The starting design is a nanobody aimed at a DUF4890 domain-containing protein from Bacteroidales, possibly at just one domain of it. All structures and binding effects here are computed predictions, with no experimental measurement behind them.

Target sequence: MTVLCSLPMSAQKRGQRLSPEEMVNKKVEQLDKVLTLTDSQEKSVRSLYTDFYSKAIKREERKAKLDELNKSIEALLTDEQKKAFTEWNSKKAERASKRKQ

Starting nanobody: DVQLVESGGGLVQPGGSLRLSCAASGRTSSSNLMGWFRQAPGKEREFVVAILVDRIFYDAVSLEGRFTISRDNAKNTVYLQINSLRPEDTAVYYCASRQGFGFDPSRIREQMDYWGQGTLVTVSS

The two are predicted to dock like this:
């Protein structure tokens, strides 16, 4: 049974409501497209996202917890993948900022 | 609240092997960083090896060939296989864990939250 783990309670943009499992699959797929993960990396990243989305996160802690998660993901990556990851995250932050305006 | 208990230390001859175990209990997660440190007599505690999920970090390349870390998530246990033991490997070996996400691979020692009490490995001629 997929646990409908509460995503952050933020009032931020509400798109599709995905189960935690669906969110993990989406995040892993997105990351693989950008980074070309090895099978071992994909399994490790999936484990990190699964753990992350299994817990409720207070609104005030969400950014810090996401930053910590990203650092754990970076620890699994090659130097080349880390550069792509940083660039991808910067573009995501820029697009998110524009949508809030 | 995590408790770590090391076992498997002992007296061994040069060239021998030992397998150390670290049983974790409490609020554990397979996504936590876990690792091994050691402290030889008169020296500071030094990093040996750590594992994040299945990614392994060694203090030095020379250790990579003789030290093997592994994890059994079902038992919440991390192992350290030490092969080709040398007298300079004599030390108290400590298990450690970091809770949560995020760590700097270049500063693993400073970022551990919980420590075991250690298990003594003695390599004698």
């Amino acid at each position: 049974m997929t646990v409908l783990c509460s995503l952050p309670m933020s009032a931020q943009k509400r798109g599709q409501r995905l189960s935690p499992e669906e969110m993990v699959n989406k995040k892993v797929e997105q990351l693989d497209k950008v980074l070309t993960l090895t099978d071992s990396q994909e399994k490790s990243v999936r484990s990190l996202y699964t753990d992350f989305y299994s817990k409720a996160i207070k609104r005030e802690e969400r950014k810090a917890k996401l930053d910590e998660l990203n650092k754990s993901i970076e620890a699994l990556l090659t130097d080349e993948q880390k550069k792509a990851f940083t660039e991808w995250n910067s573009k995501k932050a820029e697009r998110a900022s524009k949508r809030k305006q | 609240d995590v408790q770590l208990v090391e076992s498997g230390g002992g007296l061994v001859q040069p060239g021998g092997s030992l397998r150390l175990s670290c049983a974790a209990s409490g609020r554990t997660s397979s996504s936590n960083l876990m690792g091994w440190f050691r402290q030889a007599p008169g020296k500071e505690r030094e990093f040996v090896v750590a594992i994040l999920v299945d990614r392994i970090f060694y203090d030095a390349v020379s250790l990579e060939g003789r030290f093997t870390i592994s994890r059994d998530n079902a038992k919440n246990t991390v192992y350290l296989q030490i092969n080709s033991l040398r007298p300079e490997d004599t030390a108290v070996y400590y298990c450690a864990s970091r809770q949560g996400f995020g760590f700097d691979p270049s500063r693993i020692r400073e970022q551990m939250d919980y420590w075991g009490q250690g298990t003594l490995v003695t390599v004698s001629s």

Residues are numbered sequentially along each chain, not by an antibody scheme. The binder sits against two helical stretches of the target. From CDR1, Ser29 hydrogen-bonds to target Asp51, and Ser31 rests against the same residue. From CDR2, Leu52, Val53, Arg55 and Phe57 together cover target Ser44, Ser47, Leu48, Ser72, Ala75 and Leu76. In CDR3, Phe101 reaches both stretches, the Gly102 backbone hydrogen-bonds to target Glu68 and Ser72, and Phe103 lies against target Ala75. Each substitution below is made in the binder and judged against the current lead, initially this design.

The first design has proline in place of Asp54, and the predicted effect is unfavorable for binding. This CDR2 aspartate only grazes target Ser40 and Ser44, yet with proline no reliable pose is found. So light a contact explains little; proline's rigid backbone may distort the loop.

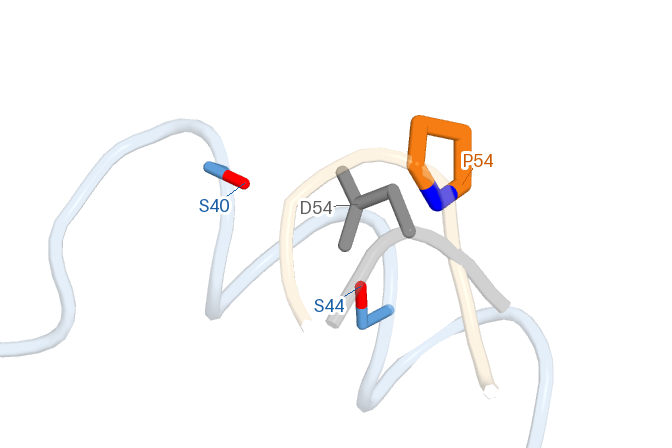
Proline in place of Asp54, overlaid on the earlier pose near target Ser40 and Ser44, with the old side chain gray, the new one orange and target residues blue. These views use one predicted model apiece and draw its polar contacts as dashes; the description keeps to bonds found in a majority of the models.

With threonine in place of Phe103, the computed verdict is that binding worsens. The aromatic ring lies against target Ala75, while the variant has no dependable placement. A small, polar side chain probably cannot replace the ring's bulk, either against the target or within CDR3.

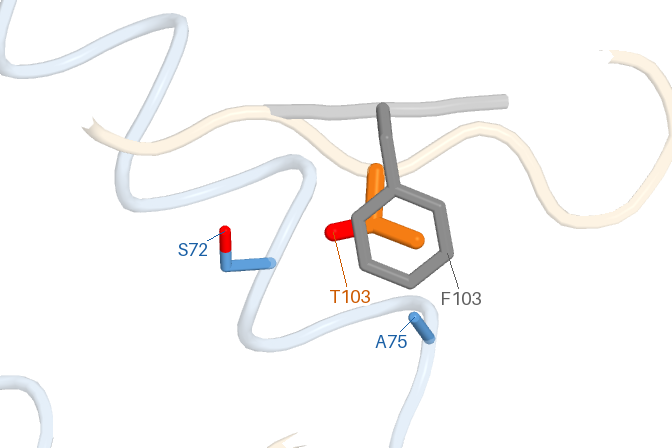
Threonine in place of Phe103, with target Ser72 and Ala75.

Given asparagine in place of Ser31, the binder is expected to bind far less tightly. Serine fits against target Asp51, and the variant's pose is uncertain. Asparagine can also form hydrogen bonds, so its extra size is the likelier difficulty.

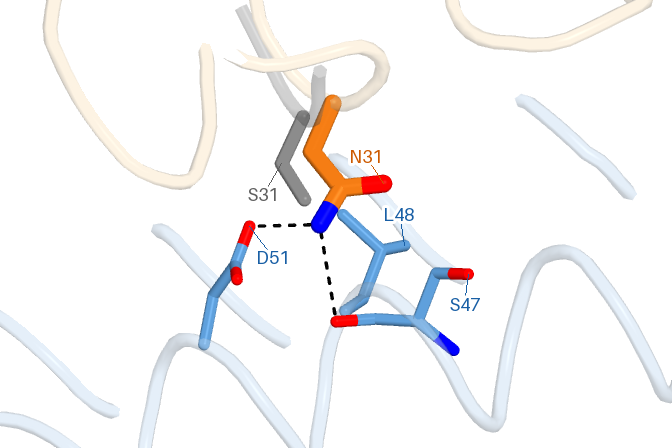
Asparagine in place of Ser31, with target Ser47, Leu48 and Asp51.

Tyrosine in place of Gly102 is predicted to be strongly unfavorable. Glycine bonds through its backbone to the backbone of target Glu68 and to Ser72; with tyrosine, no convincing complex emerges. Such a close approach by the main chain plausibly leaves no room for a ring.

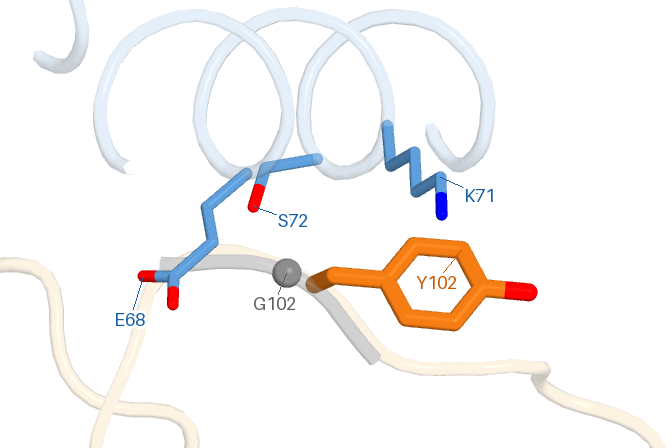
Tyrosine in place of Gly102, with target Glu68, Lys71 and Ser72.

For leucine in place of Val53, modelled binding worsens sharply. Valine nestles against target Ser44, Ser47 and Leu48, but the leucine design cannot be placed with confidence. Both are hydrophobic, which suggests that this spot selects for valine's shorter, branched shape.

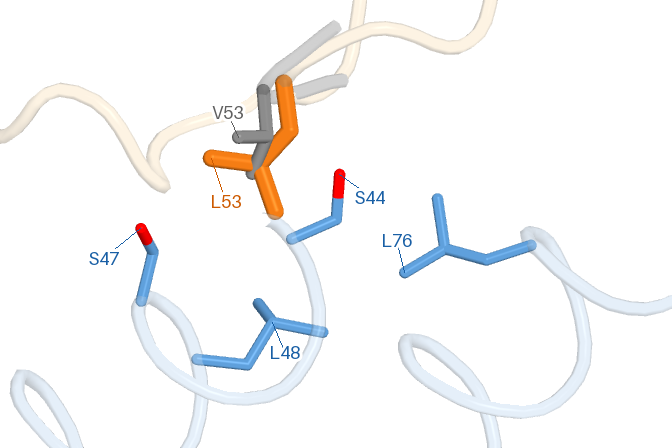
Leucine in place of Val53, with target Ser44, Ser47, Leu48 and Leu76.

With leucine in place of Ser31, the binder should, by prediction, hold the target much more weakly. Serine's fit against target Asp51 gives way to an uncertain pose. Leucine is a poor neighbor for a carboxylate, but since polar asparagine also fares badly, crowding is the simpler inference.

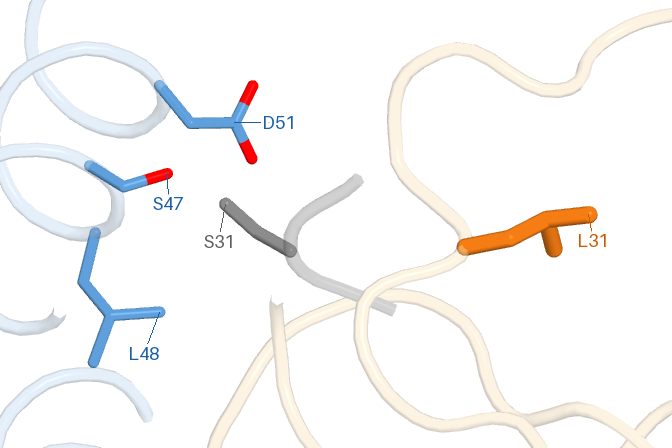
Leucine in place of Ser31, overlaid on the earlier pose near target Ser47, Leu48 and Asp51.

Proline in place of Phe57 has a very unfavorable computed effect. The phenylalanine covers target Ala75, and the variant finds no trustworthy pose. Proline removes both an aromatic surface and a backbone NH, and either loss could be responsible.

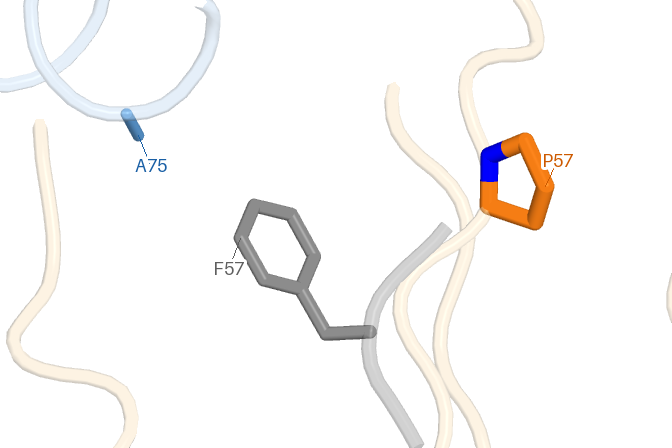
Proline in place of Phe57, overlaid on the earlier pose near target Ala75.

For lysine in place of Arg98, the predicted verdict is improved binding. Neither side chain keeps a steady contact with the target, but binder Ser31 gains a hydrogen bond to the backbone of target Ser47. The effect looks indirect: a slimmer residue of the same charge in CDR3 may let the loops settle differently. This design becomes the current lead.

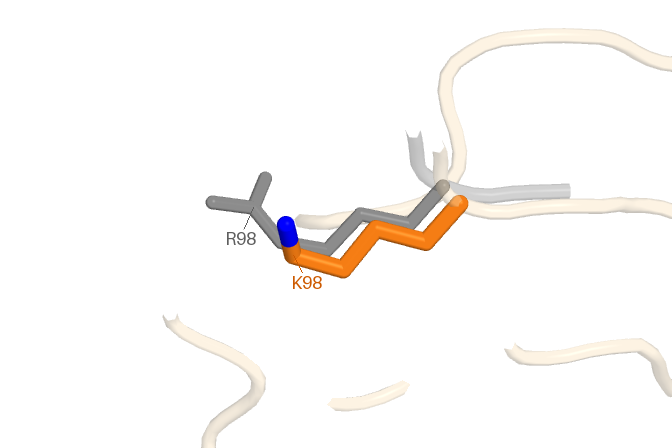
Lysine in place of Arg98, with no target residue near enough to show.

Following the substitution of tyrosine in place of Asp104, much weaker binding is expected. In the current lead, the aspartate lies against target Lys71 and forms a salt bridge with it. The variant has no reliable pose, probably because neutral, bulky tyrosine cannot reproduce that charge pairing.

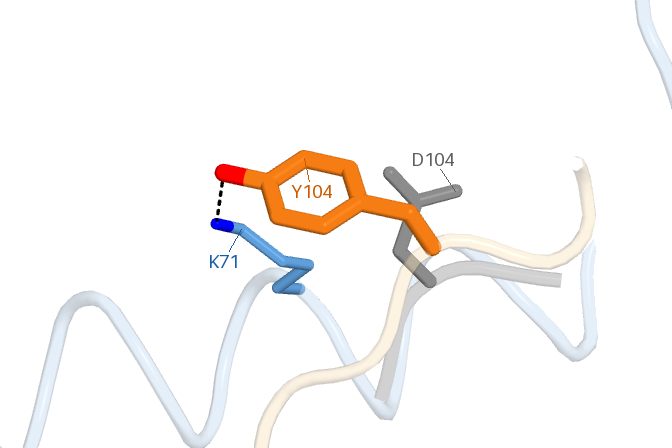
Tyrosine in place of Asp104, with target Lys71.

Aspartate in place of Phe103 is computed to be highly unfavorable. The ring's contact with target Ala75 is again exchanged for an unresolved placement. Together with threonine, this suggests that the position needs bulk or hydrophobicity, and a charge beside alanine's methyl group would offer neither.

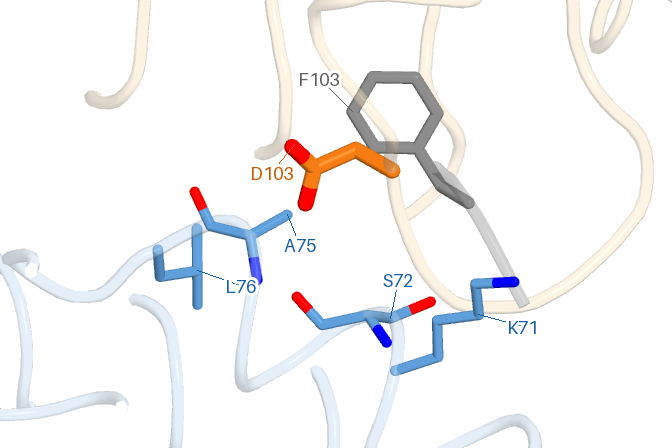
Aspartate in place of Phe103, overlaid on the earlier pose near target Lys71, Ser72, Ala75 and Leu76.

With proline in place of Arg55, predicted binding worsens greatly. Arginine leans on target Leu76, presumably through the hydrocarbon part of its side chain. The proline design yields no credible pose, perhaps because it lacks that reach and also constrains CDR2.

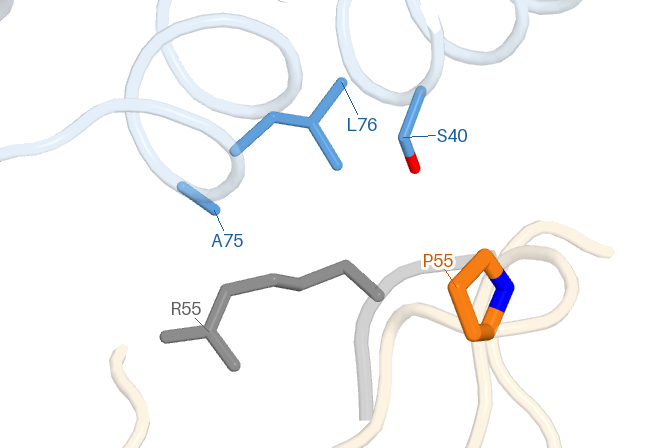
Proline in place of Arg55, overlaid on the earlier pose near target Ser40, Ala75 and Leu76.

Carrying histidine in place of Ser31, the binder is predicted to bind far less tightly. In the current lead, this serine hydrogen-bonds to target Ser47, including its backbone, and touches Asp51. Histidine leaves the pose in doubt. Amide, aliphatic and aromatic replacements all do poorly here, and what they share is greater size.

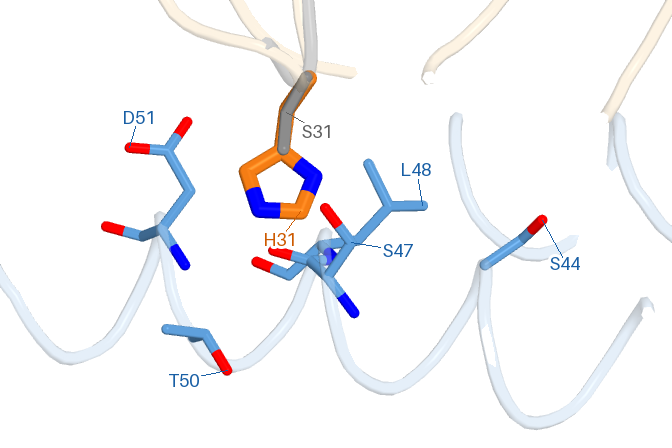
Histidine in place of Ser31, overlaid on the earlier pose near target Ser44, Ser47, Leu48 and Asp51.

The modelled effect of arginine in place of Phe101 is severely unfavorable. The ring sits among target Leu48, Asp51, Phe52, Glu68 and Leu69, whereas the variant has no dependable pose. The two acidic residues might seem to invite arginine, but the leucines and phenylalanine apparently make this a site for a hydrophobic group.

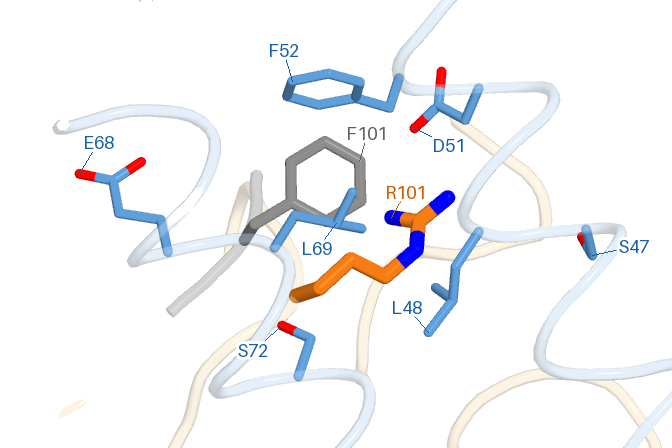
Arginine in place of Phe101, overlaid on the earlier pose near target Leu48, Asp51, Phe52, Glu68 and Leu69.

For lysine in place of Arg55, the computed verdict is that binding improves. Lysine rests on target Leu76 just as arginine does, so the contacts do not explain the gain. Unlike proline, it preserves a long, flexible chain and a positive charge. This design, which also carries Lys98, becomes the current lead.

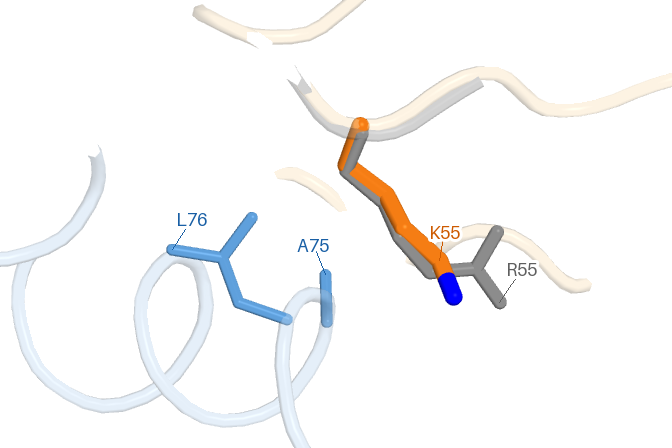
Lysine in place of Arg55, with target Ala75 and Leu76.

With alanine in place of Leu33, the binder is expected to bind more tightly. Neither residue touches the target consistently, but the interface shifts. Binder Ser31 gains a hydrogen bond to target Asp51 and loses the one to the Ser47 backbone. Binder Leu52 gains contact with target Ser72, while Phe103 stops resting on Ala75. Less bulk in CDR1 may allow the loops to reseat. Ala33 joins both lysines in the current lead.

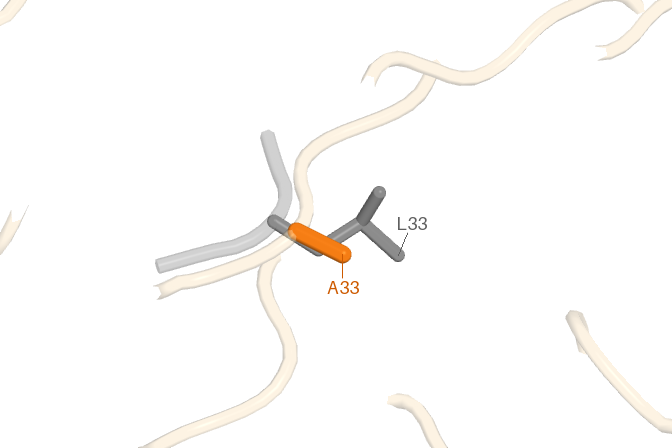
Alanine in place of Leu33, with no target residue near enough to show.

Asparagine in place of Phe101 is predicted to be very unfavorable. The ring's contacts with target Leu48, Asp51, Phe52, Glu68 and Leu69 give way to an uncertain complex. A short neutral amide does badly, as long, charged arginine does, which points to the loss of the hydrophobic ring as the common cause.

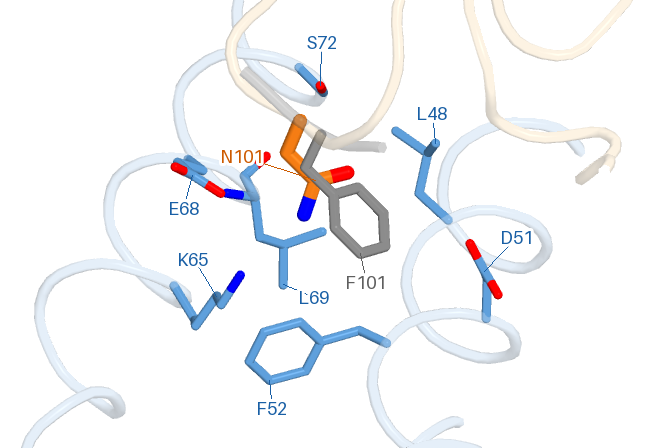
Asparagine in place of Phe101, overlaid on the earlier pose near target Leu48, Phe52, Glu68 and Leu69.

For histidine in place of Ser29, computed binding holds about steady. Serine hydrogen-bonds to target Asp51, and histidine lies against that residue instead. One contact may compensate for the other, and there seems to be more room here than at position 31. The current lead keeps Ser29.

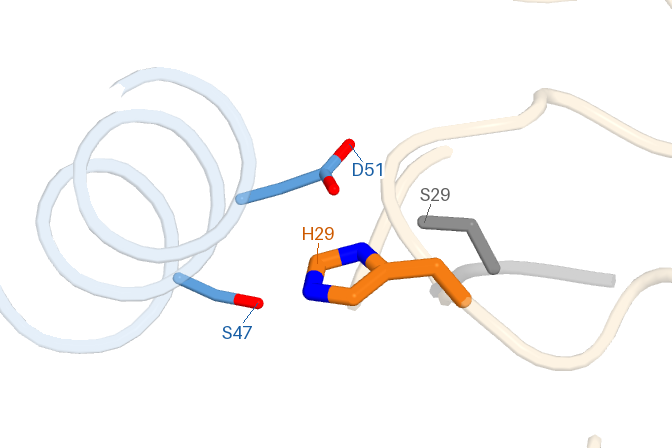
Histidine in place of Ser29, with target Ser47 and Asp51.

The best design overall therefore combines Ala33, Lys55 and Lys98. It has a confidently modelled interface and is predicted to bind far better than the starting nanobody.

Final sequence: DVQLVESGGGLVQPGGSLRLSCAASGRTSSSNAMGWFRQAPGKEREFVVAILVDKIFYDAVSLEGRFTISRDNAKNTVYLQINSLRPEDTAVYYCASKQGFGFDPSRIREQMDYWGQGTLVTVSS

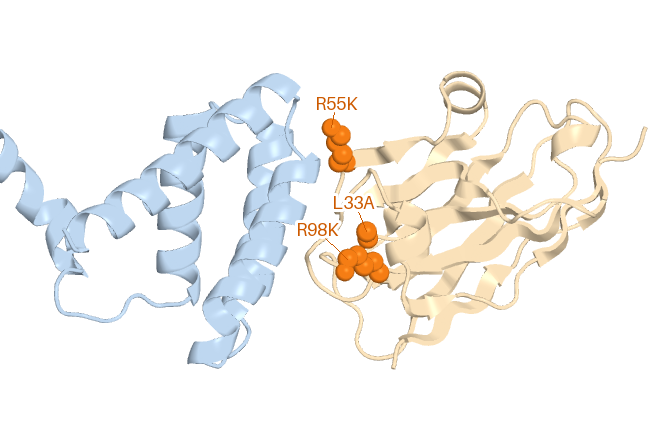
The whole final complex, with the target pale blue, the binder pale orange and the side chains that differ from the start as orange spheres.

For this target, the predictions favor a hydrophobic ring at binder position 101, set against target Leu48, Phe52 and Leu69. Next to it they favor glycine at 102, whose backbone bonds to target Glu68 and Ser72, and an acidic residue at 104 to pair with target Lys71. Phenylalanine is preferred at 103, although in the final model its contact is a backbone hydrogen bond to target Ser72, and binder Pro105 lies against Ala75.

In CDR2, they favor compact valine at 53 against target Ser44 and Leu48, lysine at 55 against Leu76, and phenylalanine at 57 against Ala75. Binder Leu52, which is not varied, touches target Ser72 and Leu76. In CDR1, serines 29 and 31 hydrogen-bond to target Asp51, and Ser30 to target Ser47; position 31 appears to need a small side chain, while 29 tolerates histidine. Away from direct contact, the smaller Ala33 and Lys98 are favored.

The predictions argue against proline at 54, 55 or 57, added bulk at 31, 53 or 102, polar replacements for the rings at 101 and 103, and trading the charge at 104 for an aromatic ring.